Side-chain substitutions in a minibinder against segregation and condensation protein B

A tyrosine on a helix, close to a loop carrying prolines, was the landmark of this site on segregation and condensation protein B from Selenomonadaceae. Facing it was a three-helix minibinder of 64 residues. All structures and effects on binding described here were predicted by computer, and none was measured in a laboratory.

Target sequence: MQSLNRAGILEAVLFAAGIPLSVPKLAEIIEAPEWEVQETLTELEHILSERGSGIFLRRSAGGYQLVTHPNAFPWVKKLSEKVQPTLSSSAMETLSIIAYKQPITKQEVEHIRGVRAERSIGRLLELELICEMGRKHVIGRPILYGTTDLFLRAFGLEQIADLPELPEMDDVKDTLDDDQLRLFEEMRAAADVIEHEDGDDDGGADGENVSVFSHNAKD

Starting binder: MSKKEFVDLVGRMTPAQREEYIEILEKEFRAVPKMGGISDQERQERLAELIRKILYIFFVQELR

Co-folded model of the target and the binder:
Amino acid sequence: MQSLNRAGILEAVLFAAGIPLSVPKLAEIIEAPEWEVQETLTELEHILSERGSGIFLRRSAGGYQLVTHPNAFPWVKKLSEKVQPTLSSSAMETLSIIAYKQPITKQEVEHIRGVRAERSIGRLLELELICEMGRKHVIGRPILYGTTDLFLRAFGLEQIADLPELPEMDDVKDTLDDDQLRLFEEMRAAADVIEHEDGDDDGGADGENVSVFSHNAKD
Amino acid sequence: MSKKEFVDLVGRMTPAQREEYIEILEKEFRAVPKMGGISDQERQERLAELIRKILYIFFVQELR
């Protein structure tokens, strides 16, 4: 049995945590100075890279995290394809708010949606598309929610920043210009062709077994 | 279509037009796995783009 070195210890801690850990926190855990933790993290990154590991050390504002290597995604995604969730419109709306506004509390989600979100959040937690990210430092200390690595895989994202930027809130107009209207009409026509070529009477068995959407469902 | 063009398009739609756009994107999403003549990587890139658009439109619907 090989002895465990400092990089191996850090690897084990990061693997067990499953969330980003800051350098100060890692220093506390392994009882070493932060400069030594930084050197050890650099060493770990090098070791993983040199051995062609399927595990990648990701750096973010919240610290360091072990994730699957981006190039392994075609294989890793197969773990979730048969359990690809079918989400109600309500759950999808809740998920989109959390994805764009994380870290966020249930009450803040409810304020934006105008309805109760307890069931939707519970469903998203069960599916592991969101997780608890800590507690907000206000009276009551409500739980903060955010998206997971499984969310990224389920929606084909390499990172959360791949989501489109939010629109500027100045002058939203409910009127497409002529070029946009033509484009939208072309999209309709293309979708109709797809439906005809697919033989949309294809048995009416559940041809949506890999869909992440549920039309008209209430949560 | 560029990211900026997509954001502007969605921002100018009525709620009914956004629901229709979601349906169009869902049809495309169901069709991509069945497409011939494209690589697995190209297929994956199209699916990822479609999902990101759908998430964005749902979020915009909640703002209004």

1. The substitution p.Met13Tyr, in the loop after the binder's first helix, scored below the starting design. Methionine had rested against target Phe184, whereas the tyrosine variant could not be placed reliably. A rigid ring may have fitted this corner less well than a flexible chain.

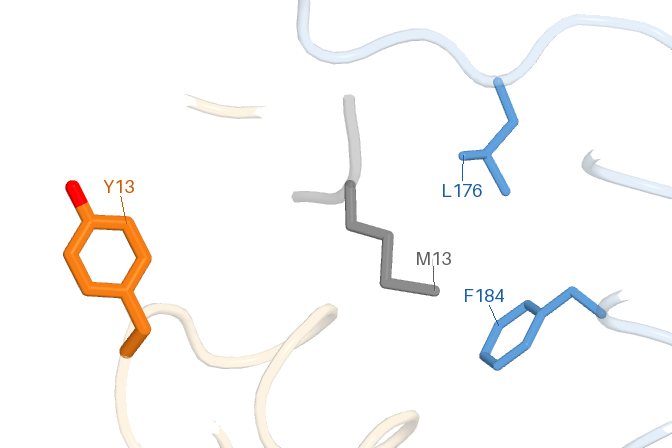
Binder p.Met13Tyr laid onto the earlier pose, with the old side chain gray, the new one orange, and target Leu176 and Phe184 blue. Here and below, any dashes link polar atoms that lie close in one sampled model; some don't hold up in repeat predictions, and the text doesn't count them.

2. With p.Leu9Ala, in the first helix, the design scored below the start. Leucine had leaned on target Gln180, and the alanine variant had no dependable binding position. A methyl group was probably too short to cover the same surface.

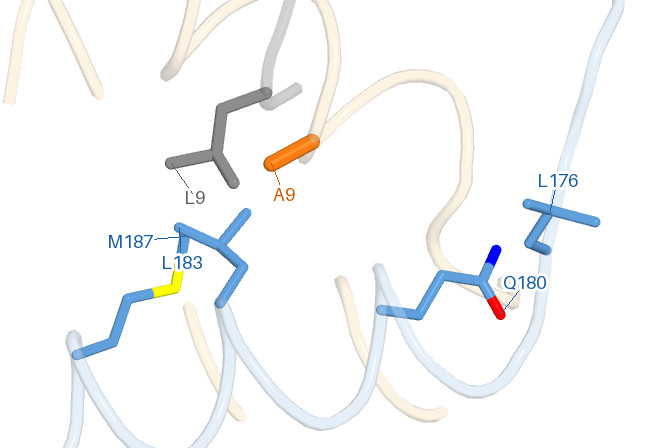
Binder p.Leu9Ala beside target Leu176, Gln180, Leu183 and Met187.

3. In the third helix, p.Phe59Ala scored far above the start and became the best design so far. Phenylalanine had touched target Ser96, Ile97, Tyr100, Lys101 and Leu166; alanine kept only Tyr100. Yet binder Leu55 gained a backbone hydrogen bond to target Ser96, and binder Ile54 and Leu9 reached target Met92 and Leu176, respectively, although contacts with target Phe213 disappeared. For all its contacts, the ring may have kept the helix from settling.

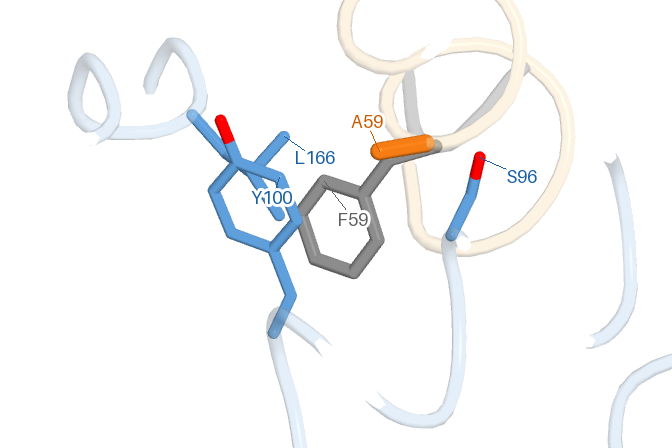
Binder p.Phe59Ala near target Ser96, Tyr100 and Leu166, with the old binder laid onto the new pose.

4. Near the end of that helix, p.Leu63Asp scored far below the best design so far. Leucine had nestled among target Ile97, Tyr100, Lys101, Ile112 and Leu166. No credible complex emerged with aspartate, plausibly because burying a charge in such a greasy pocket is costly.

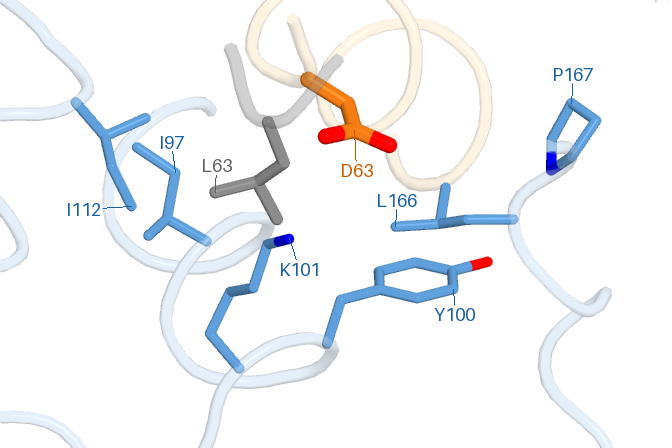
Binder p.Leu63Asp among target Ile97, Tyr100, Lys101, Ile112 and Leu166.

5. Together, p.Phe29Ser and p.Gln44Leu scored about level with the best design so far and were not kept. Neither original residue, in the second and third helices respectively, had a stable contact with the target. Serine made none either, and leucine only grazed target Val210 and Val212, so both positions seemed peripheral in this design.

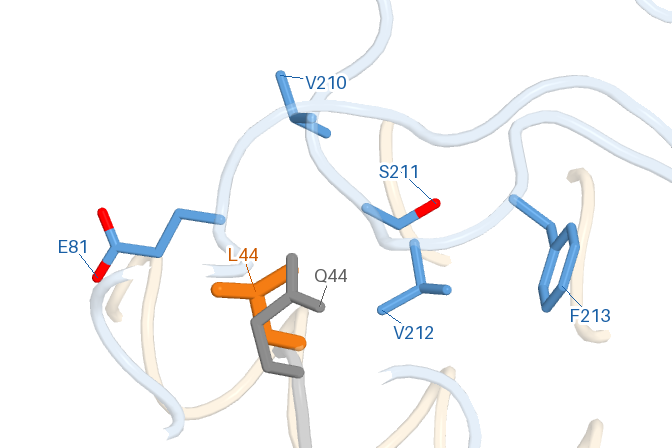
Binder p.Gln44Leu near target Glu81, Val210 and Val212.

6. The design carrying p.Tyr56Gly scored far below the best so far. From the third helix, tyrosine had lain against target Pro164 and Leu166 and hydrogen-bonded to the backbone of Glu165. With glycine, the binder's placement became uncertain. Losing the ring probably mattered, as may glycine's tendency to loosen helices.

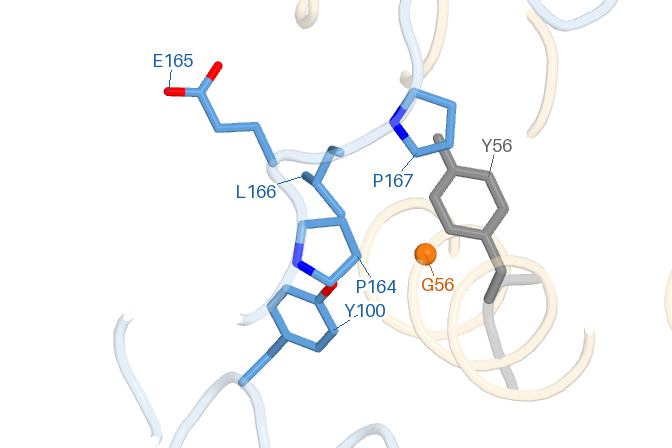
Binder p.Tyr56Gly facing target Tyr100, Pro164, Glu165 and Leu166.

7. Pairing p.Ile24Met with p.Tyr56His gave a design that scored far below the best so far. Binder Ile24, in the second helix, had fitted against target Phe184, Met187, Arg188 and Ala191, and the variant yielded no trustworthy arrangement. Histidine may have lacked tyrosine's reach, but either substitution could have been responsible.

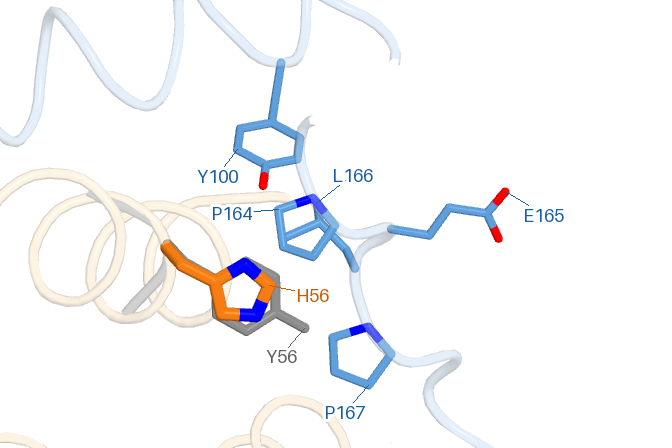
Binder p.Tyr56His laid onto the earlier pose, beside target Pro164, Glu165 and Leu166.

8. The combination of p.Tyr56Thr and p.Arg64Trp scored far below the best design so far. The binder's terminal arginine had touched target Met169; the new side chains could not be located with confidence. Every design lacking binder Tyr56 had fared badly, suggesting a need for its long aromatic side chain, though only glycine was tested alone.

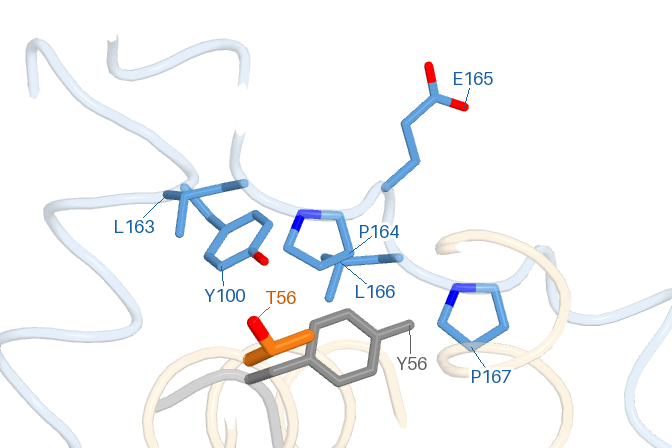
Binder p.Tyr56Thr laid onto the earlier pose, near target Tyr100 and Leu163 through Pro167.

9. Also in the third helix, p.Phe58His scored above the best design so far and was carried forward. Histidine kept phenylalanine's contacts with target Met92 and Glu93 but left Ser89. Elsewhere, binder Arg12 gained a salt bridge to target Asp177, and binder Leu55 lost its hydrogen bond to target Ser96. A smaller, polar ring perhaps made a better neighbour for the glutamate.

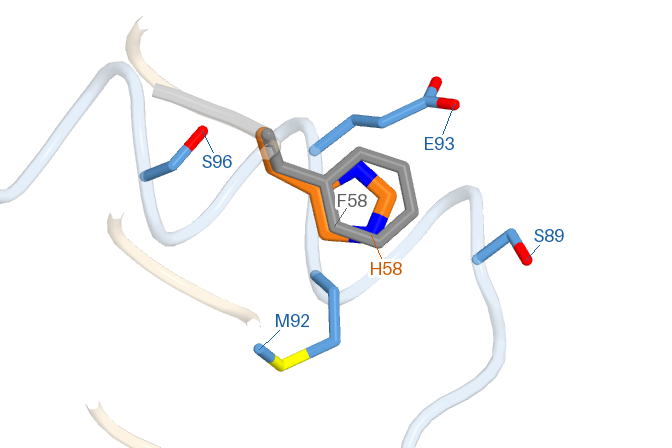
Binder p.Phe58His beside target Ser89, Met92, Glu93 and Ser96.

10. A design combining p.Glu28Tyr, p.Ile38Arg and p.Arg64Ala scored far below the best so far. Binder Glu28 had only brushed target Ile194, binder Ile38 had skimmed target Arg58 and Val67 from a loop, and binder Arg64 had rested on target Pro167. The variant had no reliable placement, and these modest contacts did not reveal the cause.

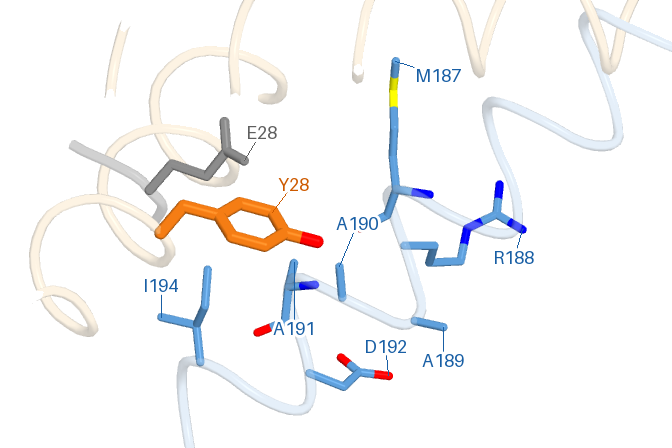
Binder p.Glu28Tyr laid onto the earlier pose, near target Met187, Ala191 and Ile194.

11. When p.Leu9Asp, p.Lys27Arg and p.Glu62Lys came together, the design scored far below the best so far. The binder shifted: position 9 lost target Leu176 and Gln180, and position 27 lost its salt bridge to target Glu195. Binder Lys62 still met target Glu93 and Ile97, now with a complementary charge. Any benefit there was apparently outweighed, perhaps by placing aspartate where leucine had supplied nonpolar contact.

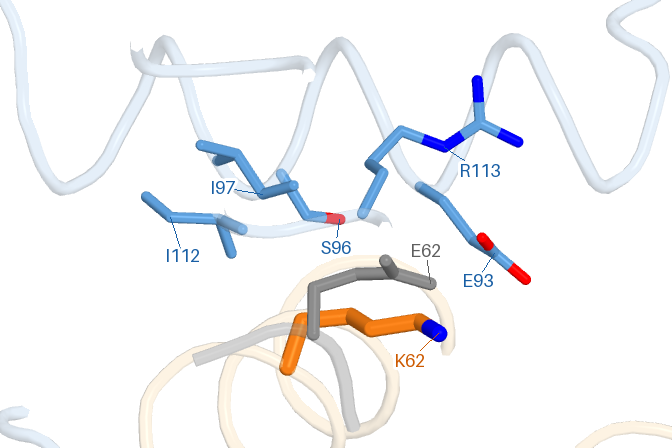
Binder p.Glu62Lys near target Glu93, Ile97 and Arg113.

12. On its own, p.Glu28Met in the second helix scored far below the best design so far. Glutamate had scarcely reached target Ile194, yet methionine left the complex poorly defined. The contacts did not explain so large a drop.

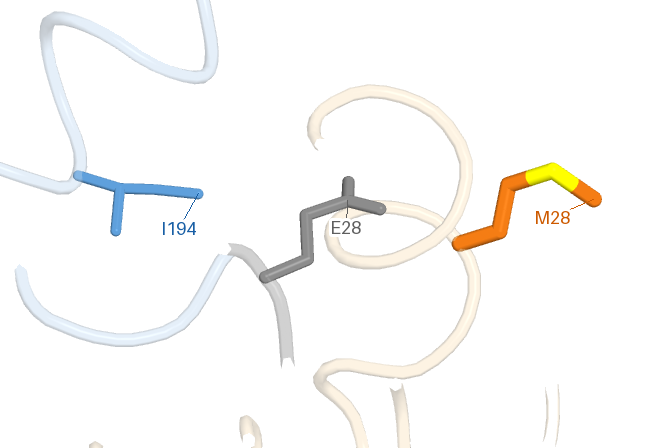
Binder p.Glu28Met laid onto the earlier pose, beside target Ile194.

13. The pair p.Lys3Glu and p.Ile51Leu scored above the best design so far, and both were kept. In the first helix, position 3 stayed against target Pro164 but gave up a hydrogen bond to the backbone of Asp162. In the third, leucine met target Phe155 as isoleucine had. Leucine's greater liking for helices may have helped, but neither substitution was isolated.

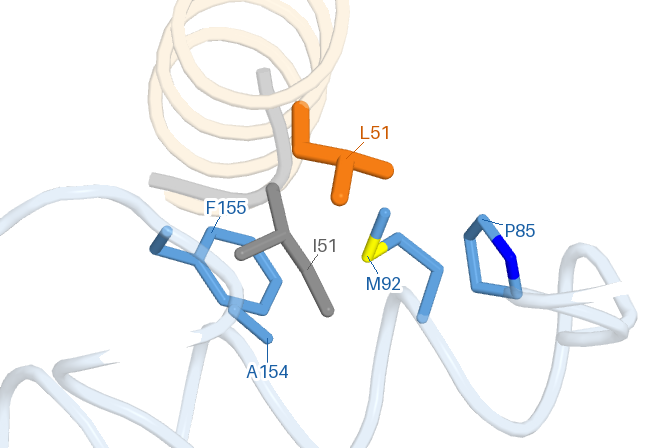
Binder p.Ile51Leu among target Pro85, Met92, Ala154 and Phe155.

14. Early in the second helix, p.Gln17Trp scored roughly even with the best design so far and was set aside. Glutamine had touched target Phe184, and tryptophan added Asp174, Leu176 and Leu181. The broader footprint brought no clear gain in predicted binding.

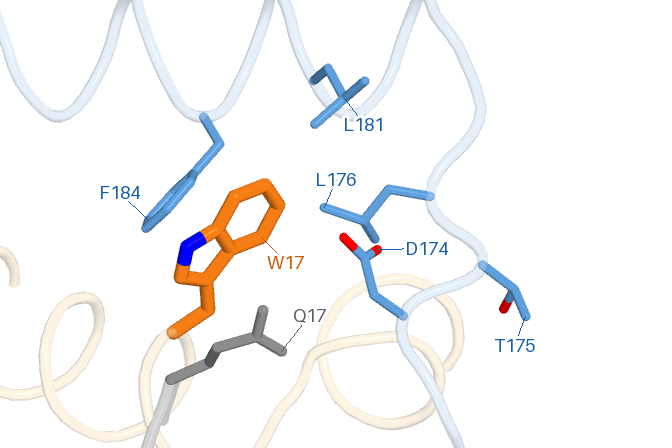
Binder p.Gln17Trp against target Asp174, Leu176, Leu181 and Phe184.

15. With p.Arg12Lys, p.Pro33Glu and p.Glu62Leu, the design scored above the best so far and replaced it. Position 12 traded its salt bridge to target Asp177 for contact with Leu176 and a backbone-to-backbone hydrogen bond with Thr175. Binder Glu33 lightly touched target Phe73 and Lys82, where proline had no lasting contact. Binder Leu62 stayed against target Glu93 and Ile97 without glutamate's like charge. Relief of that repulsion was a plausible contributor, though the credit belonged to the set.

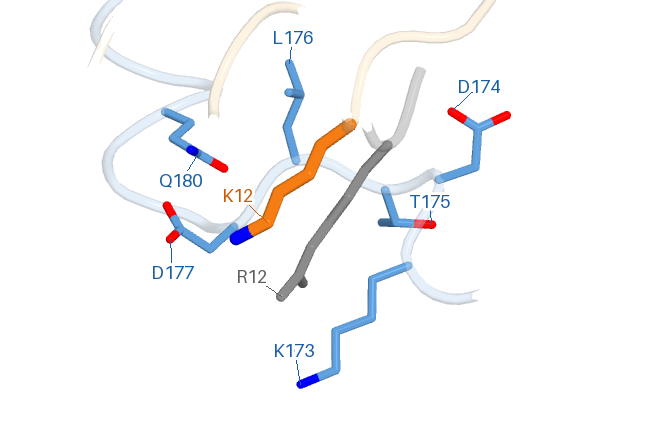
Binder p.Arg12Lys beside target Thr175, Leu176 and Asp177.

16. Introducing p.Glu3Arg and p.Asp40Leu gave a design that scored about the same as the best so far, and neither was retained. Binder Arg3 kept target Pro164 and restored the hydrogen bond to the backbone of Asp162. In the third helix, position 40 exchanged a hydrogen bond to target Ser80 for contact with Leu79. The effects may have been small or may have cancelled.

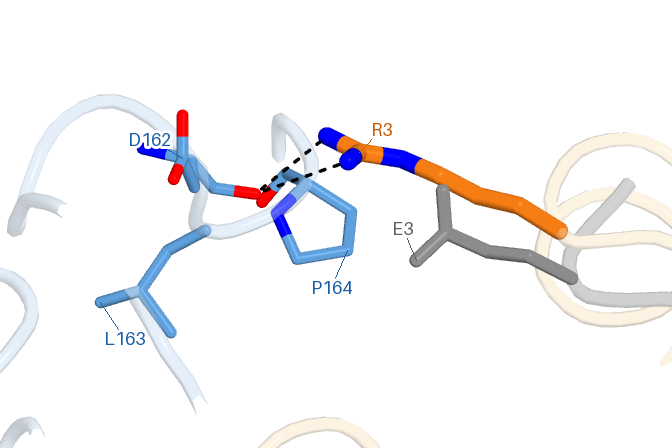
Binder p.Glu3Arg near target Asp162, Leu163 and Pro164.

The best overall was design 15, which scored far above the start and had a confidently predicted interface. It carried p.Lys3Glu, p.Arg12Lys, p.Pro33Glu, p.Ile51Leu, p.Phe58His, p.Phe59Ala and p.Glu62Leu.

Final binder: MSEKEFVDLVGKMTPAQREEYIEILEKEFRAVEKMGGISDQERQERLAELLRKILYIHAVQLLR

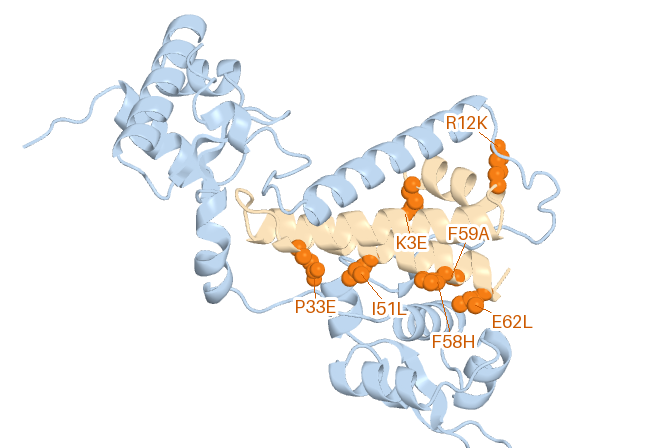
The whole final complex, with the target pale blue, the binder pale orange, and side chains that differ from the start as orange spheres.

The predictions favored a binder whose third helix carried much of the interface. Facing target Tyr100, binder position 59 did far better with small alanine than with phenylalanine. Around it, the favored binder had tyrosine at 56 against the target's Pro164 loop, leucine at 63 in the pocket by target Ile97, and leucines at 51 and 55 on target Phe155. Beside target Glu93, the predictions preferred histidine at binder position 58 and, less certainly, an uncharged residue at 62.

On the other side of the interface, they favored keeping binder Leu9 and Met13, nonpolar side chains that together covered target Leu176, Gln180 and Phe184. They argued against a bulky ring at binder position 13 or 59, a negative charge at 63, shortening Leu9 or Tyr56, and replacing Glu28 with a large hydrophobic residue. Overall, they appeared to reward side chains that fitted their surroundings more than those that simply touched more of the target.